Designing an antibody against a phage baseplate plug protein

The target is a phage baseplate plug family protein from Pseudacidovorax, or possibly one domain of it: MIQTIPLLAIANQKLSVTLNGQDVDLAFRQLTTGLYADISLGGKAIAVGTACLDRVKLVRHKYLGLKGDLYFVDTQGKEDPQHTGLGARWTLVYDLEA

The starting binder is an antibody Fv, with heavy and light variable domains: VH: QVQLQQSGPELVKPGASVKISCKASGYTFTSYNMSWVKQRPGEGPEWIGRIYPGTGITSSTGKFKDKATLTADKSSNTAYIHLSSLTSEDSAVYFCARENVVDGRTYWGQGTTLTVSS VL: DIQMTQSPASLSASVGEAVTITCRLSENILSFFAWYQQKQGKSPQLLVYRASNLAEGVPSRFSGSGSGTQFSLKINSLQPEDFGTYYCQHLWYPPSTFGGGTKLEIK

The site spans target strand residues, including Ile2, Tyr71, Val73, Thr91, Val93 and Asp95, and loop residues, including Arg55 and Thr75 through Lys78. Numbering is sequential along each chain. Antibody residues are marked heavy or light, and unmarked residues are the target's. Every structure and outcome here is computed, and none is measured.

Heavy Arg50 only grazes Thr75, Gln76 and Gly77. What does heavy R50Y do in the first round? It scores level with the start, which remains the working design. The tyrosine rests against Gln76 and hydrogen-bonds to its backbone, and light Phe32 meets Val73. However, heavy Tyr52 loses its packing against Gln76, so the changes may cancel.

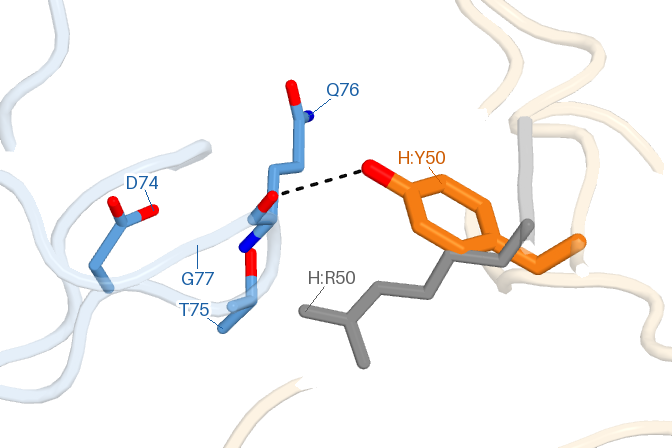
Heavy R50Y is shown near target Asp74 through Gly77, with the old side chain gray, the new one orange and target residues blue. Dashes in these pictures mark polar contacts in a single prediction; only those that persist from model to model count as bonds in the text.

Light Arg50 lies against Ile2. How does light R50D fare? It scores far below the working design, and no reliable binding pose is predicted. The edit shortens the side chain and reverses its charge, which may suit neither nonpolar Ile2 nor a site containing acidic Asp95.

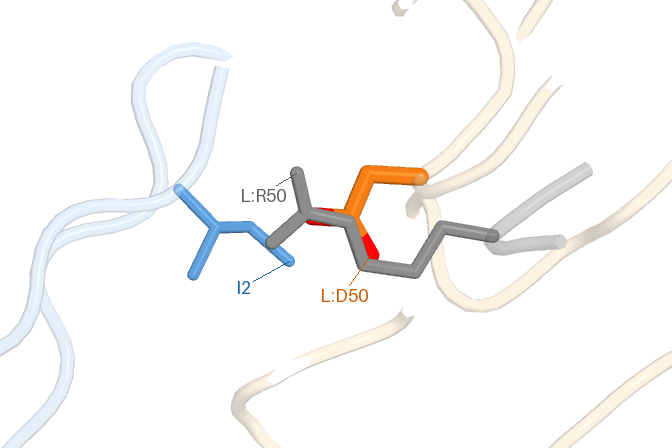
Light R50D is shown with target Ile2.

Light Phe32 makes marginal contact with Tyr71. What follows from light F32D? The calculation strongly disfavors it and cannot place the antibody with confidence. A carboxylate is probably costly beside this largely nonpolar surface, even where the original contact looks minor.

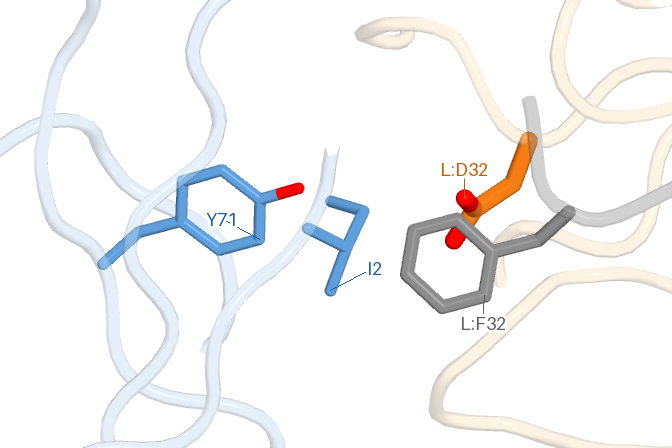
Light F32D is shown with target Ile2 and Tyr71.

Heavy Ile57 just brushes Gln76. Does heavy I57N make a difference? It scores about the same and is not kept. Asparagine is equally peripheral, suggesting that this position contributes little at this stage.

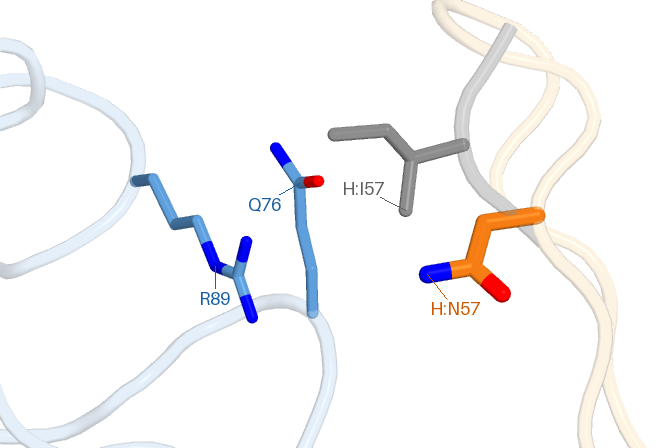
Heavy I57N is shown with target Gln76 and Arg89.

Heavy Thr55 also sits at the edge of Gln76. What happens with heavy T55I? It scores far below the working design, with no dependable pose. So faint a contact does not explain the drop, though a small polar side chain may fit better beside the glutamine.

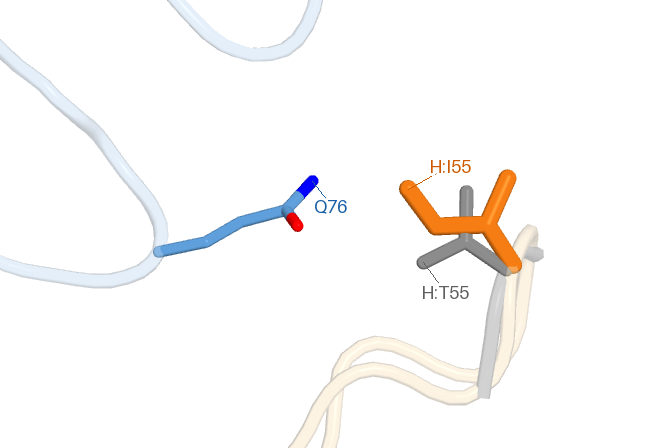
Heavy T55I is laid onto the earlier design's pose beside target Gln76.

Light Tyr93 rests on Arg55 and Lys78. How is light Y93W received? The calculation disfavors it, and the placement of the antibody becomes uncertain. The larger ring system may be hard to accommodate beside these long, charged side chains.

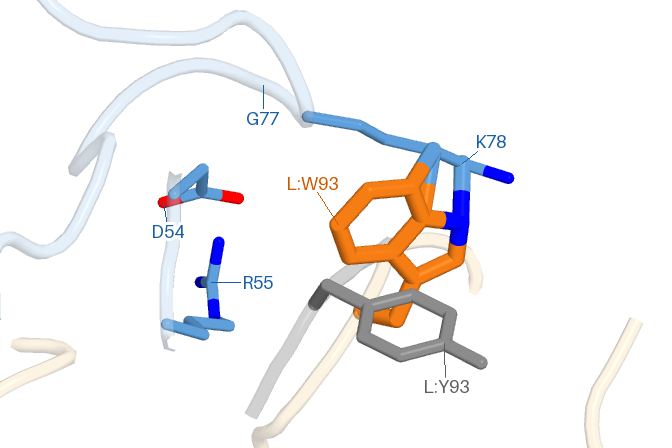
Light Y93W is shown with target Asp54, Arg55, Gly77 and Lys78.

Heavy Val102, in CDR-H3, packs against Thr91 and Val93. What comes of heavy V102I? It scores far above the start and becomes the working design. Isoleucine contacts Val73, Thr75 and Thr91, while heavy Ile57 now settles against Gln76. The extra carbon probably fills this patch of valines and threonines more fully.

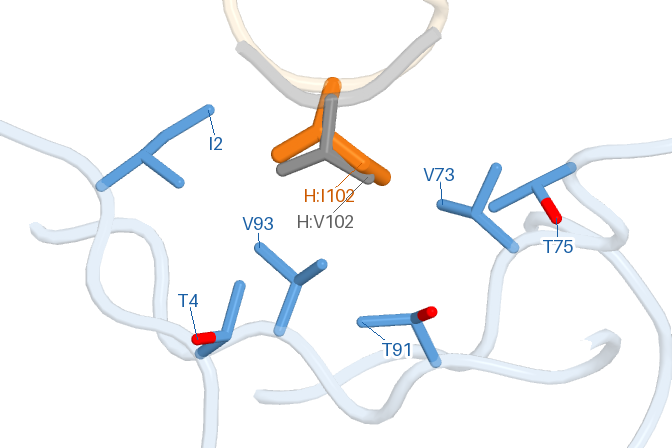
Heavy V102I is shown with target residues including Val73, Thr75, Thr91 and Val93.

Heavy Ile102 now covers Val73, Thr75 and Thr91. What does heavy I102N do? It is strongly disfavored, and no trustworthy pose emerges. Asparagine is similar in size but polar, so the patch seems to need nonpolar character as well as bulk.

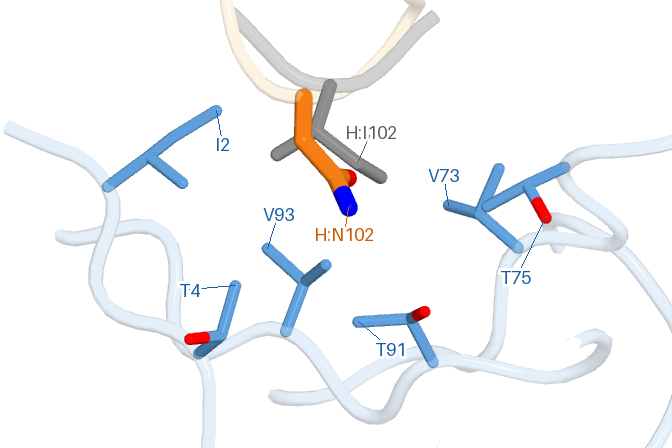
Heavy I102N is laid onto the earlier design's pose near target Val73, Thr75, Thr91 and Val93.

Light Pro94, in CDR-L3, leans on Lys78. How does light P94T compare? It scores below the working design. Threonine hardly reaches Lys78, heavy Ile57 loses its packing with Gln76, and light Trp92 loses its packing with Tyr71, although heavy Ile102 gains Val93. Proline may hold the loop in a shape that supports the wider interface.

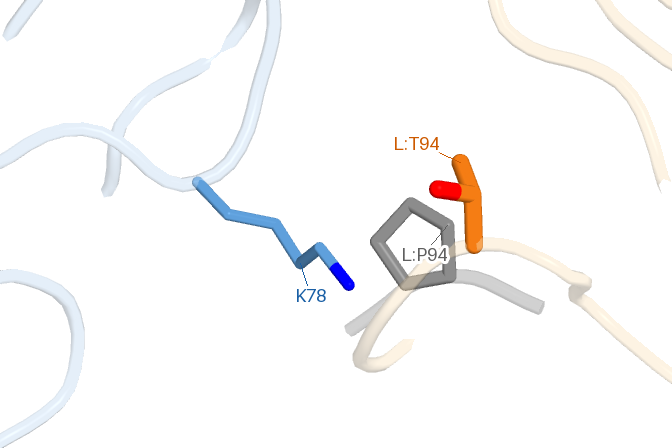
Light P94T is shown with target Lys78.

Light Trp92 lies against Arg55 and Tyr71 and makes a backbone hydrogen bond to Arg55. What is the effect of light W92Q? The calculation strongly disfavors it. The backbone bond survives, but the ring's packing disappears, and light Tyr93 no longer rests on Arg55. New contacts from light Leu30 to Arg55 and Lys57, and from light Arg50 to Tyr71, apparently cannot replace the broad aromatic surface.

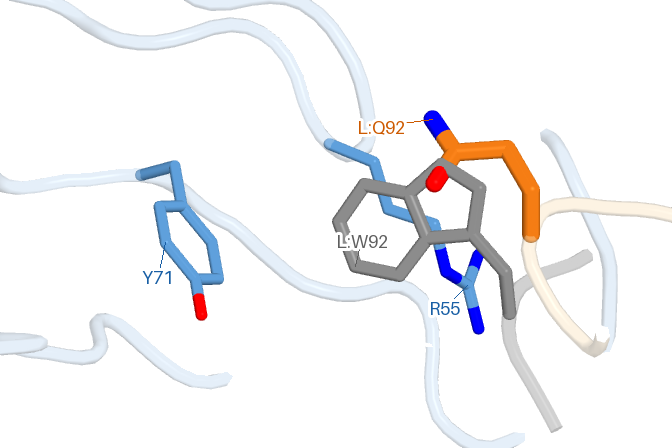
Light W92Q is shown with target Arg55 and Tyr71.

Heavy Tyr52 presses against Gln76. Where does heavy Y52F land? It scores level with the working design, so tyrosine stays. Phenylalanine makes the same contact, which suggests that the hydroxyl is dispensable.

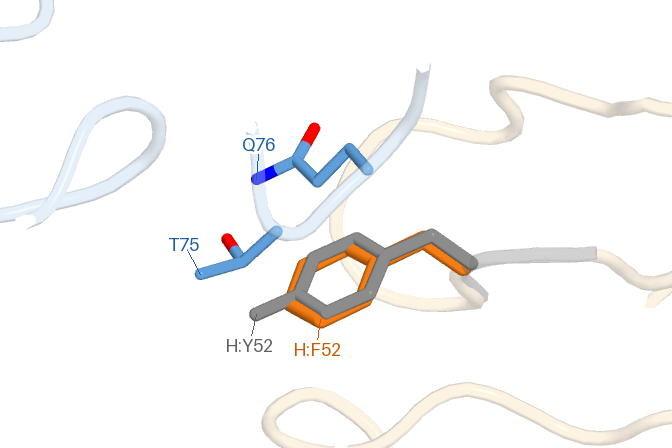
Heavy Y52F is shown with target Thr75 and Gln76.

Heavy Ile57 now packs against Gln76. What does heavy I57T bring in this round? It scores below the working design. Threonine only skims Gln76, and light Trp92 loses its packing with Tyr71, while heavy Ile102 picks up Val93. Asparagine was tolerated here before heavy V102I, so this position may matter only once it is seated against the target, though the two substitutions also differ.

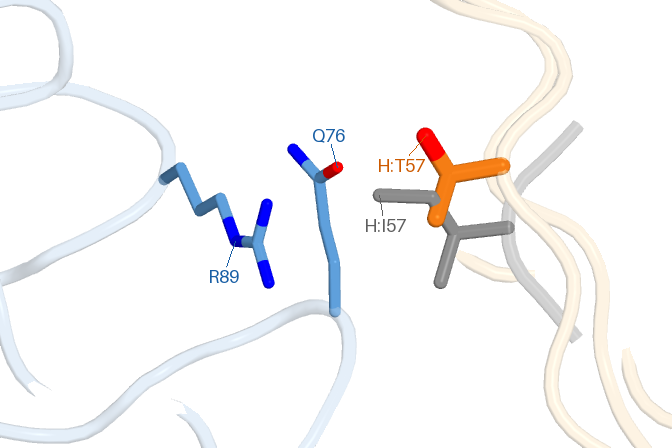
Heavy I57T is shown with target Gln76 and Arg89.

Heavy Ser31 has no consistent contact with the target. How does heavy S31N turn out? It is neither favored nor disfavored, and serine stays. Asparagine finds no lasting partner either, probably because the position lies outside the interface.

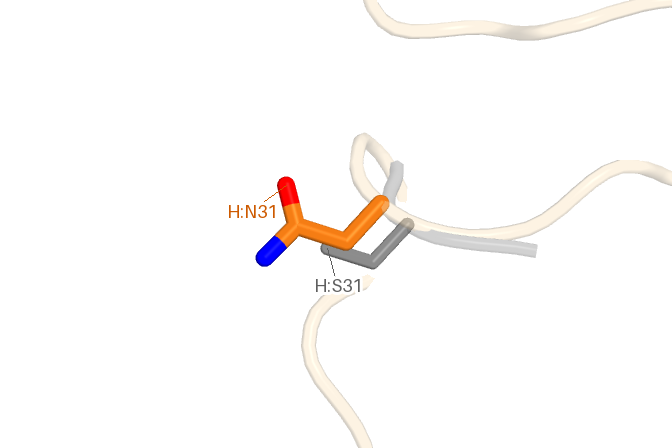
Heavy S31N is shown with no target residue close enough to draw.

Light Tyr93 still rests on Arg55 and Lys78. What happens with light Y93Q? The calculation favors it, and it joins heavy V102I in the working design. Glutamine touches the same residues, so the contacts alone do not explain the gain. Since tryptophan was disfavored, a slimmer, flexible polar side chain may suit these charged neighbors better than a ring.

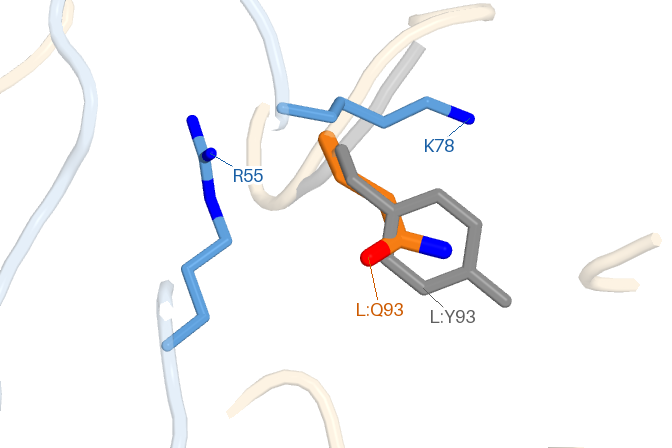
Light Y93Q is shown with target Arg55 and Lys78.

Light Phe32 by now packs against Ile2 and Tyr71. How does light F32Y fare? It scores above the working design and is carried forward. Tyrosine keeps that packing and adds a hydrogen bond to Tyr71. Unlike aspartate, it offers a polar group without giving up the ring, which likely accounts for the difference.

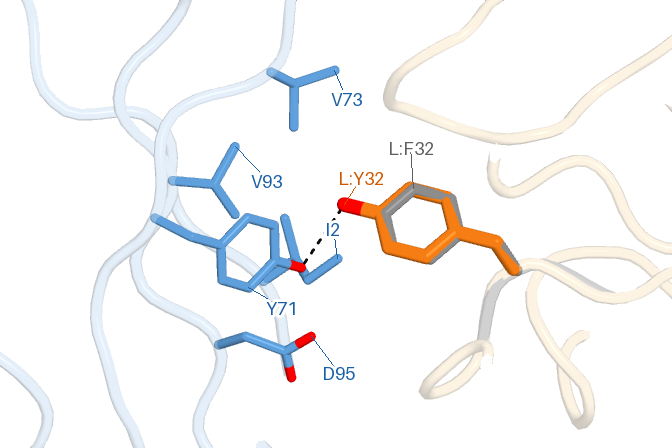
Light F32Y is shown with target Ile2, Tyr71, Val73, Val93 and Asp95.

Heavy Ser59 makes glancing contact with Gln76 and Gly77. What does heavy S59T change? It scores about the same and is not adopted. Threonine stays on the fringe of those residues and Lys78. Light Gln93 loses its packing with Arg55 and light Pro94 its backbone hydrogen bond to Lys78, with no evident net cost.

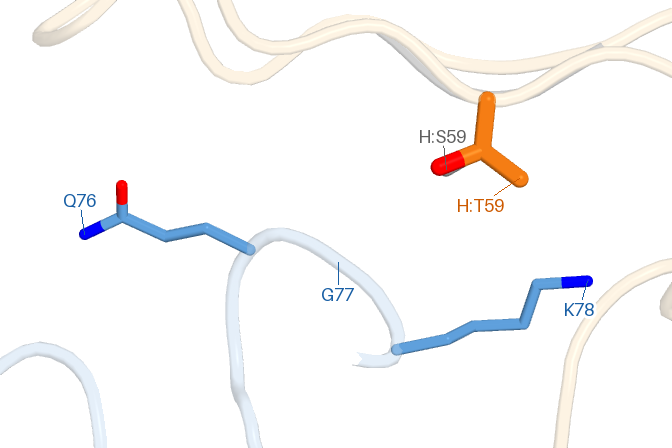
Heavy S59T is shown with target Gln76, Gly77 and Lys78.

Heavy Tyr52 remains against Gln76. What follows from heavy Y52N? It scores far below the working design. Asparagine still meets Gln76, but the surrounding contacts shift. Heavy Asn33 gains a hydrogen bond to Gln76 and heavy Arg50 one to the Thr75 backbone, while heavy Thr55 loses its bond to Gln76 and light Pro94 its bond to Lys78. Heavy Ile102 trades Thr75 for Val93. Because phenylalanine was tolerated, the ring probably helps organize this region.

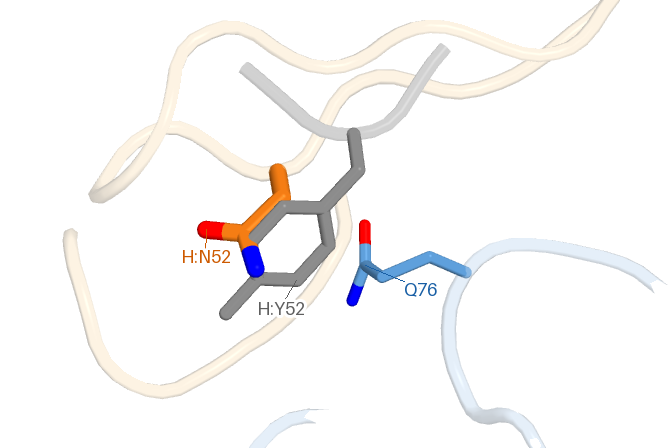
Heavy Y52N is shown with target Gln76.

The best design overall carries heavy V102I, light Y93Q and light F32Y, scores far above the start, and has a confidently predicted interface: VH: QVQLQQSGPELVKPGASVKISCKASGYTFTSYNMSWVKQRPGEGPEWIGRIYPGTGITSSTGKFKDKATLTADKSSNTAYIHLSSLTSEDSAVYFCARENVIDGRTYWGQGTTLTVSS VL: DIQMTQSPASLSASVGEAVTITCRLSENILSYFAWYQQKQGKSPQLLVYRASNLAEGVPSRFSGSGSGTQFSLKINSLQPEDFGTYYCQHLWQPPSTFGGGTKLEIK

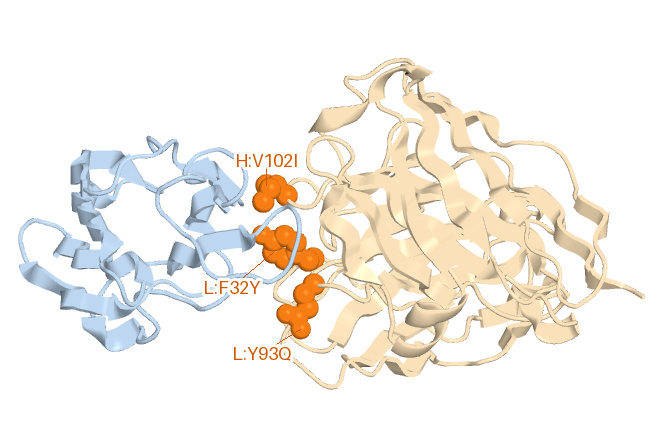
The final complex is shown with the target pale blue, the binder pale orange and the side chains that differ from the start as orange spheres.

Against this target, the predictions favor a nonpolar side chain at heavy 102, with isoleucine preferred to valine, to cover Val73, Thr75 and Thr91. They favor aromatic rings at light 92 against Arg55 and Tyr71, at heavy 52 against Gln76, and at light 32, where tyrosine also hydrogen-bonds to Tyr71.

Around these, they favor light Gln93 and light Pro94 beside Arg55 and Lys78, and heavy Thr55 and heavy Ile57 beside Gln76. They also favor keeping light Arg50, which forms a salt bridge with Asp95 in the final model. They disfavor aspartate at light 32 or 50, polar amides at heavy 52, heavy 102 or light 92, threonine at heavy 57 or light 94, isoleucine at heavy 55 and tryptophan at light 93.